Fitting an antibody to a LytR C-terminal domain

How do you grip a surface where greasy side chains sit right beside acids, and where alanines and glycines offer little more than backbone? Covering the greasy parts is favorable, but any charge or polar group covered along the way needs a partner to replace the water it loses. That is the problem at this site on a LytR C-terminal domain-containing protein from Pseudonocardiaceae, and the binder is an antibody Fv. All structures and changes in binding described here are computed, and none is measured.

Target sequence: MPLRVYNNSTITGLAARGAADFEAAGWTVTDTGGYNGRIPVSTVYYREGTAEKDAADFLADAFGLRAQPRFDGIEDSSPGVIVILTKDYQGA

Starting design: VH: EVQLVESGGGLVQPGGSLRLSCAASGFTSSVGIMHWVRQAPGKGLEWVASILPIIGRTSYADSVKGRFTISADTSKNTAYLQMNSLRAEDTAVYYCARRRSSSSSSGQYTLLYWGQGTLVTVSS VL: DIQMTQSPSSLSASVGDRVTITCRASQSIDYFLAWYQQKPGKAPKLLIYSASTLQSGVPSRFSGSRSGTDFTLTISSLQPEDFATYYCQQGLILPITFGQGTKVEIK

The predicted pose of the binder on its target:
């Protein structure tokens, strides 16, 4: 299950740090970058009714993240789990 | 049926050591974050430590850093709290607690599942 | 660290009364606030999470609300089994922090 990892904070390198943590745990990260929005806590987003939910739940349990269905503000329809990190992310 | 069962409490002298266990059962999904929360007699609730068993990350309250060590054995679905250099103020009922295992809604540190607690008494 | 200030520390009420308990966070915690009920000799029981969402199996007389960093637990009509101590808890960041508790006693 591919991951895309984005930074919704002012912390330089947060998405890259998260991507490295997830890759060390055996996940594949296909993109990193910034996210221009407002999420309250680091969240793993999945498409509802797909196999992405089980993958998102496991990642969320492993790293202590929240898992949620994608919301309307996520305009990317591509398959895969989307991780948006913010200042609460502590890492591995 | 989800259950958390603490064990290992007892009477110990100041400066002594004790190891608590939290055995989990009835969870059908991955092993999520586990917490120890304590309550001194007649007092409020105090978070002590947390572990993410899958990746091994630990966190501690300032009051116990350097003295307590949280660990987990995922093959036994069990978490542990090693308590060293115990003090009178560590006297409390120790609870293990976990959040909802589902992916949505409850927040990162909301405590849905609690054990019944194990009493630790630190007394001369 | 986020401090949770809970009030009152105790209250006396009669069966049927409307009871309100308040909790203030020292900084924004968004909606990441939980309420617990604890009876003597028992573990805390989750009542409300995400500030206003009722946990499954909790009676509908319990409700929660948020205004900024101020949170309220309301019992619309107090029942005999509701005499207990109540705690709020922020669930946004570590360290997890609780309010000091509110003991609800029979009048």
């Amino acid at each position: 299950m591919p991951l895309r990892v984005y930074n919704n904070s002012t912390i330089t390198g947060l998405a890259a740090r998260g991507a490295a943590d997830f890759e060390a745990a055996g996940w594949t990260v296909t993109d990193t970058g910034g996210y221009n929005g407002r999420i309250p806590v680091s969240t793993v987003y999945y498409r509802e009714g797909t196999a992405e939910k089980d993958a998102a739940d496991f990642l969320a349990d492993a790293f202590g993240l929240r898992a949620q269905p994608r919301f309307d503000g996520i305009e990317d329809s591509s398959p895969g789990v989307i991780v948006i990190l913010t200042k609460d992310y502590q890492g591995a | 049926e989800v259950q958390l069962v603490e064990s290992g409490g007892g009477l110990v002298q100041p400066g002594g050591s004790l190891r608590l266990s939290c055995a989990a059962s009835g969870f059908t999904s991955s092993v999520g974050i586990m917490h120890w929360v304590r309550q001194a007699p007649g007092k409020g609730l105090e978070w002590v430590a947390s572990i993410l068993p899958i990746i091994g990350r630990t966190s501690y309250a300032d009051s116990v850093k350097g003295r307590f060590t949280i660990s987990a054995d995922t093959s036994k679905n069990t978490a542990y709290l090693q308590m060293n250099s115990l003090r009178a103020e560590d006297t409390a009922v120790y609870y293990c607690a976990r959040r909802r295992s589902s992916s949505s809604s409850s927040g990162q540190y909301t405590l849905l599942y609690w054990g019944q607690g194990t009493l630790v008494t630190v007394s001369s | 660290d986020i401090q949770m200030t809970q009030s009152p520390s105790s209250l006396s009420a009669s069966v049927g009364d409307r009871v309100t308990i308040t909790c203030r966070a020292s900084q924004s915690i968004d909606y990441f606030l939980a309420w617990y009920q604890q009876k003597p000799g028992k573990a805390p029981k989750l009542l409300i999470y995400s500030a206003s969402t009722l946990q499954s199996g909790v009676p509908s007389r319990f409700s929660g609300s948020r205004s900024g960093t101020d949170f309220t637990l309301t019992i619309s009509s107090l029942q005999p089994e509701d005499f207990a101590t109540y705690y709020c808890q922020q669930g946004l960041i570590l360290p997890i922090t609780f309010g000091q508790g509110t003991k609800v006693e029979i009048k």

Numbering runs sequentially along each chain instead of following an antibody scheme. Binder residues carry VH or VL, and bare residues belong to the target.

At the start, VH CDR-H2 lies against the helix running from F58 to F63, VH R99 forms a salt bridge with D61, and the VL loops cover P40 and V41. Each variant is built on the working design, the best so far, and compared with it.

1. VH S103G and VL L92S. The CDR-H3 serine only grazes the target around D57 and A67, while the CDR-L3 leucine packs against V41. Here's my read on this pair: probably a loss in affinity. Both smaller residues make only faint contact, and VH S30 loses its hydrogen bond to D61 as VH V31 takes its place on F58. Thinner cover over V41 may matter in this setting, but the edits can't be separated. The starting design stays.

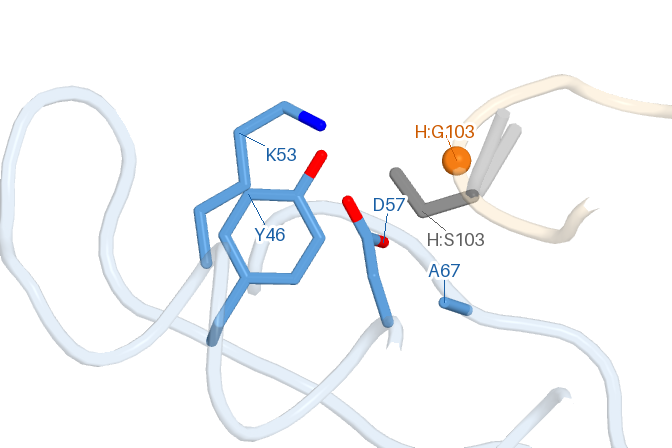
VH S103G near Y46, K53, D57 and A67, with the old side chain in gray, the new one in orange and target residues in blue. Only one of the repeated predictions is pictured each time, with dashes for its possible hydrogen bonds; the text goes by what most predictions agree on, which may be fewer bonds.

2. VH I33R and VL L92Y. The CDR-H1 isoleucine brushes D61, and the leucine rests on V41. Predicted affinity for this variant goes down sharply. The antibody adopts a different pose, with the arginine hydrogen-bonding to the backbone of A92 and the tyrosine against Q90. The original arrangement may lack room for these larger side chains. Neither edit is kept.

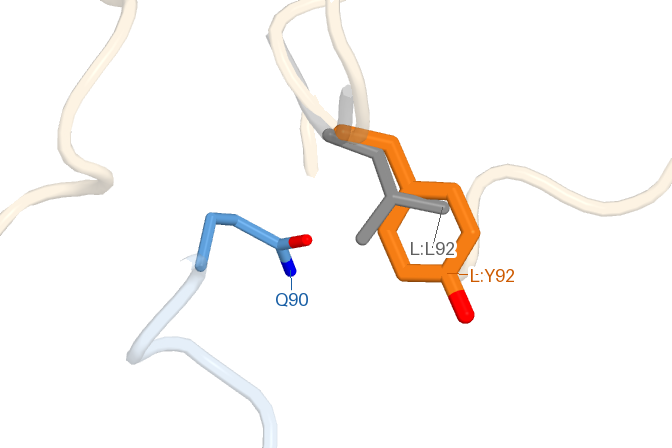
VL L92Y beside Q90, with the previous binder overlaid on the new pose.

3. VH S30Y and VH I54Q. The CDR-H1 serine touches F58 and hydrogen-bonds to D61, and the CDR-H2 isoleucine packs against F58, D61 and A62. With these edits, modelled binding suffers badly. The tyrosine finds no stable contact, and the glutamine keeps only A62. Giving up a hydrogen bond while putting a polar amide on a largely nonpolar patch probably explains the drop, and the pair is discarded.

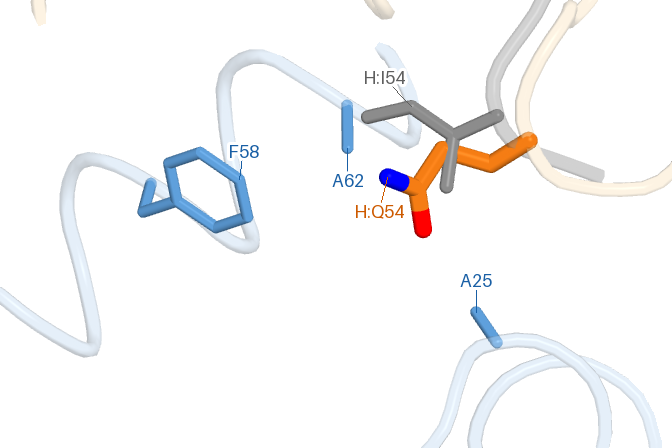
VH I54Q with A25, F58 and A62, the previous binder overlaid on the new pose.

4. VH L52E and VL L92Y. The CDR-H2 leucine lies on F63 and G64, and the VL leucine on V41. These edits are expected to lower affinity for the target. This time the tyrosine stays on V41 and hydrogen-bonds to the backbone of P40, but the glutamate hardly reaches F63. A carboxylate is a poor substitute for hydrocarbon beside a phenyl ring, which makes it a plausible suspect. The working design is unchanged.

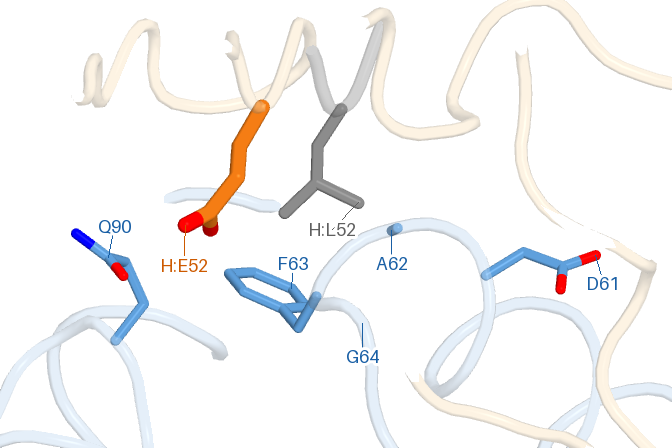
VH L52E among D61, A62, F63, G64 and Q90.

5. VH L52I, VH S59T, VH Q108P and VL L92S. The two leucines cover F63, G64 and V41 as before, and the CDR-H2 serine has no stable contact. The CDR-H3 glutamine packs against V41 and L65 and hydrogen-bonds to D88. My read on these four: probably a gain in affinity. The isoleucine holds F63, the proline sits on V41, and the threonine and new serine touch only lightly. Nearby, VH I33 now packs on G64 and makes a backbone-to-backbone hydrogen bond with D61. Proline may stiffen CDR-H3 while covering V41, though no single edit can be credited. All four enter the working design, including the VL L92S that was dropped in variant 1.

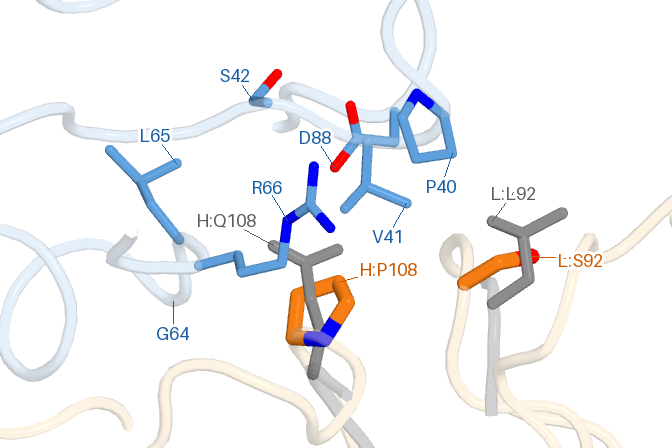
VH Q108P and VL L92S around P40, V41, L65, R66 and D88.

6. VH G32D and VH I33S. The glycine sits lightly against D61 and A62, and the isoleucine makes its newly gained contacts with D61 and G64. Predicted affinity falls steeply. The complex has no reliable pose, so there are no new contacts to interpret. An aspartate next to D61 could be repelled, and serine would cover G64 poorly, but both are guesses. The edits are dropped.

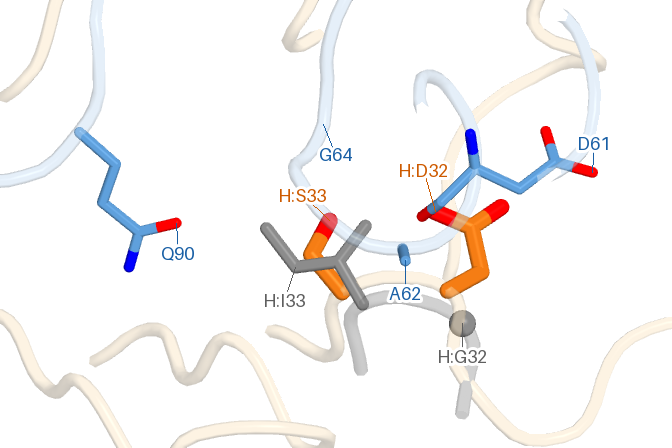
VH G32D and VH I33S near D61, A62, G64 and Q90.

7. VH S103G, VH P108I, VL Y31D and VL S92L. The proline packs on V41, the VH serine skims R66 and A67, the VL serine skims V41 and D88, and the CDR-L1 tyrosine has no lasting contact. As for this set, computed binding suffers. The isoleucine and leucine both pack against V41, while the glycine and aspartate add little. Elsewhere, VH I33 leaves G64, and VH I55 and VH R57 lose D21. More bulk around V41 may shift the other loops. None of the four is retained.

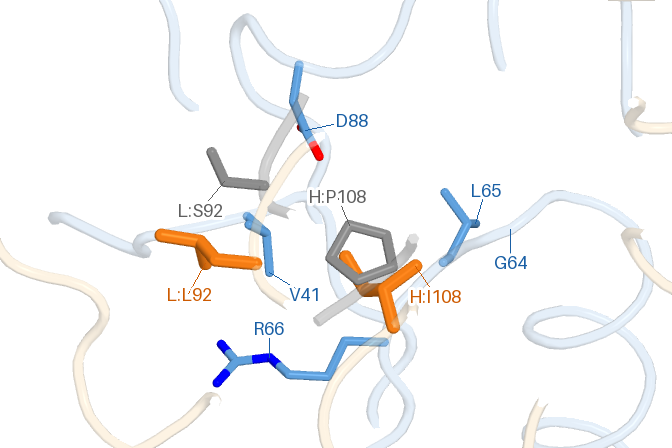
VH P108I and VL S92L around V41, G64, L65, R66 and D88.

8. VH V31N and VH R57V. The valine packs against F58. The CDR-H2 arginine forms a salt bridge with D21, hydrogen-bonds to the backbone of G91 and lies along G91 and A92. The pair is expected to reduce affinity. The asparagine only grazes F58, and the new valine keeps the packing on G91 and A92 without the polar bonds. Weaker cover on F58 is a likely cost, although the arginine's share is unresolved. The working design stands.

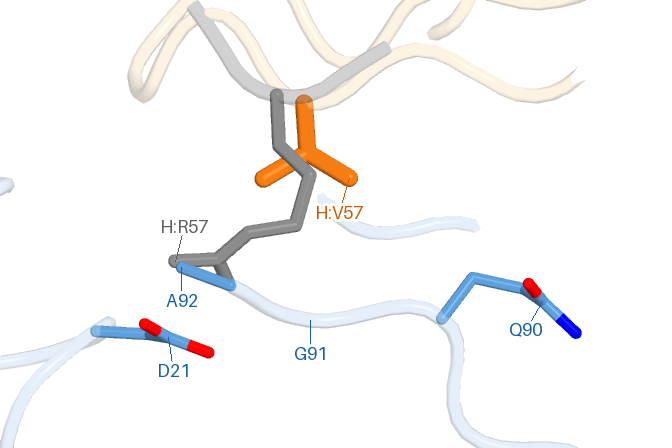
VH R57V with D21, Q90, G91 and A92.

9. VH S29G and VH I33L. The CDR-H1 serine brushes F58 and D61, and the isoleucine holds D61 through its backbone and G64 through packing. My read here: probably a loss in affinity. The leucine still touches G64, but the backbone hydrogen bond disappears, and VH S30 replaces VH V31 on F58. Leucine has the same backbone groups as isoleucine, so a change in loop shape seems responsible, and either edit could cause it. Both are set aside.

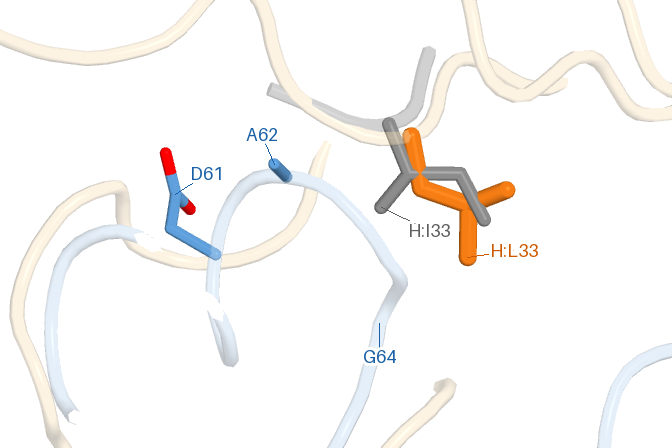
VH I33L beside D61, A62 and G64.

10. VH I52K and VH G107P. The isoleucine packs on F63, and the CDR-H3 glycine makes no regular contact. Predicted affinity for this variant goes down a long way. The lysine still touches F63 and hydrogen-bonds to the backbones of G91 and A92, while the proline contacts nothing consistently. VH I54 slips off A25 and F63, and VH I33 loses its bond to D61. As in variant 4, a charge at VH position 52 may be unwelcome, though proline could also distort CDR-H3. Neither carries forward.

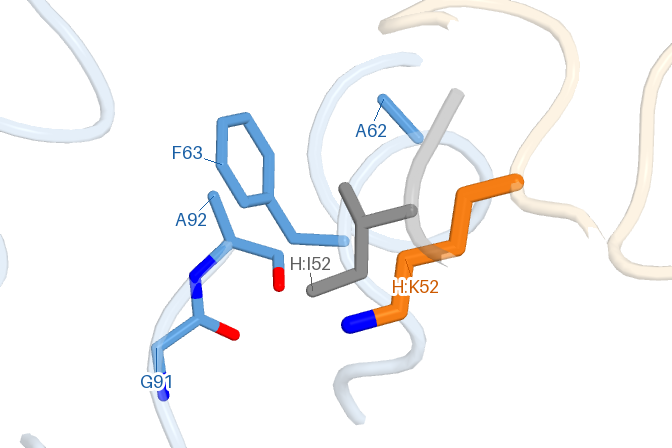
VH I52K with A62, F63, G91 and A92.

11. VH S29R and VL F32I. The serine lightly touches F58 and D61, and the CDR-L1 phenylalanine spans P40, V41 and R66. On this pair, modelled binding suffers. The arginine gains a salt bridge with D61, and VH R99 takes over the one VH R98 made there. The isoleucine, however, reaches only V41. Losing the broad aromatic face may outweigh further bonding to an acid that already has a partner. The pair is not kept.

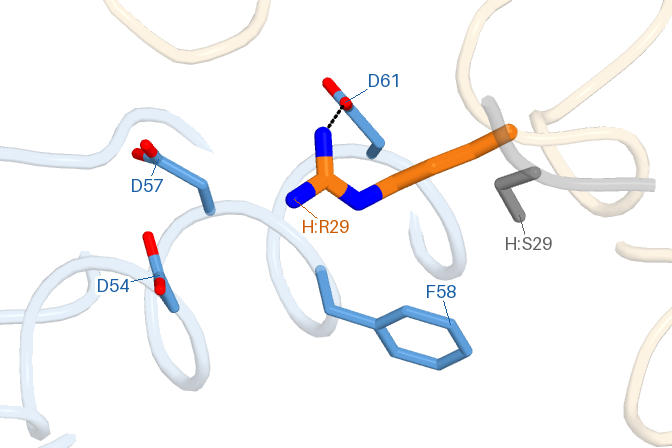
VH S29R near D54, D57, F58 and D61.

12. VH I55M and VH R98L. The CDR-H2 isoleucine packs against D21, A24, A25 and F63, and the CDR-H3 arginine pairs with D61. These edits are expected to lower affinity greatly. The methionine misses both alanines, and the leucine has no stable contact. VH R99 picks up the salt bridge, but VH I33 loses its bond to D61 and VH V31 leaves F58. A nearby positive charge apparently can't make up for the disturbed fit. Both edits are rejected.

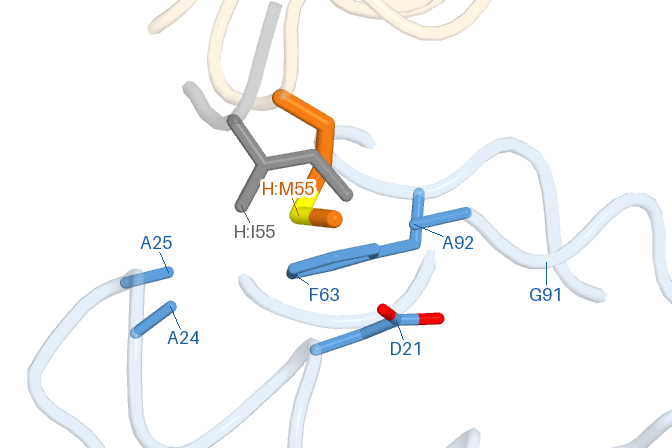
VH I55M against D21, A24, A25, F63 and A92.

13. VH S29Y, VH S102R, VH S104L and VL S92R. VH S104 hydrogen-bonds to Q68 through its backbone. The other serines only skim the target: VH S29 at F58 and D61, VH S102 at D57, and VL S92 at V41 and D88. My read on the set: probably a large loss in affinity. The pose shifts, putting VH R102 on A62 and F63 and VH L104 on G26, W27 and F58, while the other two find no lasting partner. VL contacts with P40 and R66 are lost. These spots may have too little room for so much bulk, and all four serines stay.

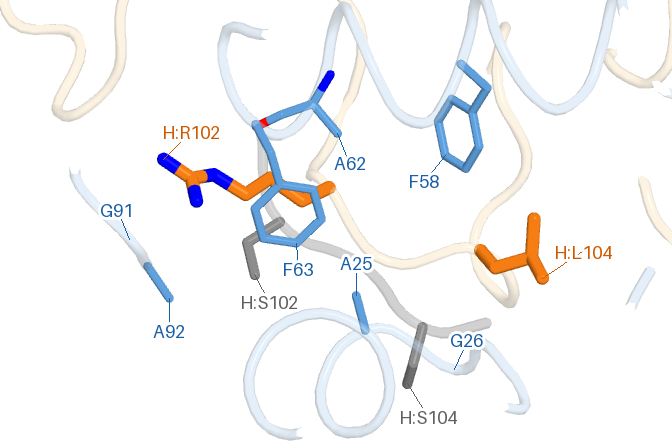
VH S102R and VH S104L near A25, G26, F58, A62 and F63, with the previous binder overlaid on the new pose.

14. VH R57G and VH Y109F. The arginine bridges to D21 and engages G91 and A92, and the CDR-H3 tyrosine grazes G64, D88 and Q90. Predicted affinity for this variant goes up. Both new residues touch only lightly, but VH I52 now packs on G91 and VH I55 on A92. Glycine may free space for those isoleucines that valine still occupied in variant 8, and removing the tyrosine hydroxyl may also help. The salt bridge to D21 appears dispensable. Both edits join the working design.

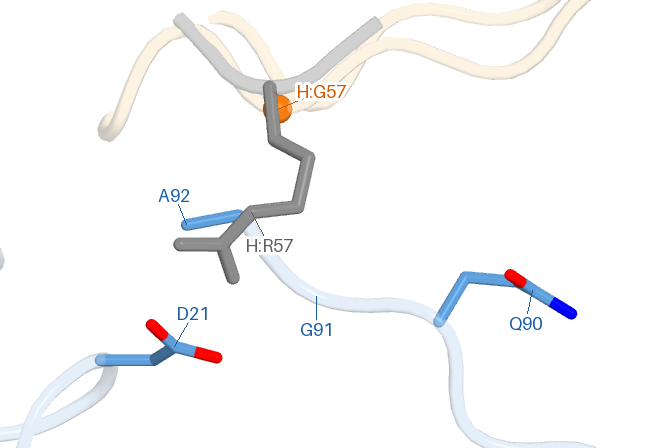
VH R57G with D21, Q90, G91 and A92.

15. VH S103G and VH L112F. The serine brushes D57 and A67, and the leucine near the end of CDR-H3 makes no stable target contact. With these edits, computed binding improves. The glycine barely reaches D57, the phenylalanine stays off the target, and VH R99 gains packing on A60. The contacts don't really explain the gain. VH S103G also appears in two discarded variants, so its own effect is uncertain. Both edits are kept.

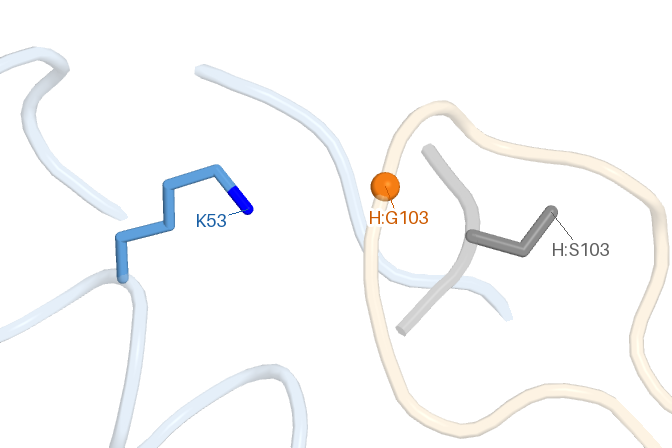
VH S103G near K53.

Variant 15 is the best design overall, with a confidently modelled interface and predicted binding far better than at the start. It carries L52I, R57G, S59T, S103G, Q108P, Y109F and L112F in VH, and L92S in VL.

Final design: VH: EVQLVESGGGLVQPGGSLRLSCAASGFTSSVGIMHWVRQAPGKGLEWVASIIPIIGGTTYADSVKGRFTISADTSKNTAYLQMNSLRAEDTAVYYCARRRSSGSSSGPFTLFYWGQGTLVTVSS VL: DIQMTQSPSSLSASVGDRVTITCRASQSIDYFLAWYQQKPGKAPKLLIYSASTLQSGVPSRFSGSRSGTDFTLTISSLQPEDFATYYCQQGSILPITFGQGTKVEIK

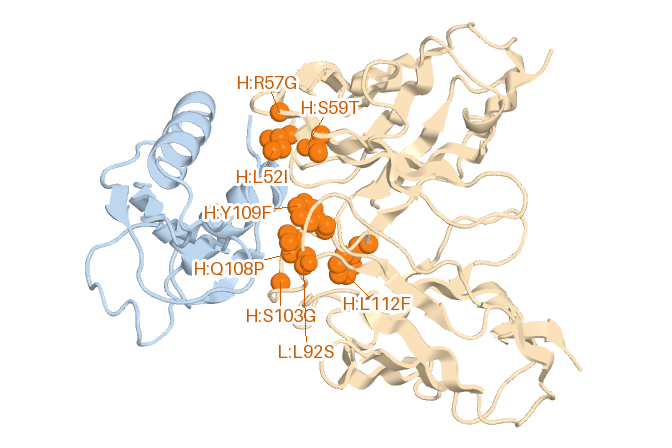
The final complex, with the target in pale blue, the binder in pale orange and side chains that differ from the start as orange spheres.

So what does this target want? Since every variant combines edits, the assignments are inferences. The predictions favor branched nonpolar side chains over its helices: VH V31 on F58, and isoleucines at VH 52, 54 and 55 around F63, A25, G91 and A92, with glycine at VH 57 leaving them room. At D61 they favor a salt bridge from VH R98 and a backbone hydrogen bond from VH I33, which also covers G64, while VH R99 bonds to the backbones of A60 and L65. Around V41 they favor a compact proline at VH 108 and an aromatic ring at VL 32, with a small residue at VL 92 alongside.

They disfavor charge at VH 52, polar replacements at VH 31 and 54, changes to VH G32 and VH I33, and loading several lightly touching serine positions with bulk. In these models, an extra hydrogen bond or salt bridge tends not to pay when it comes at the expense of the existing fit.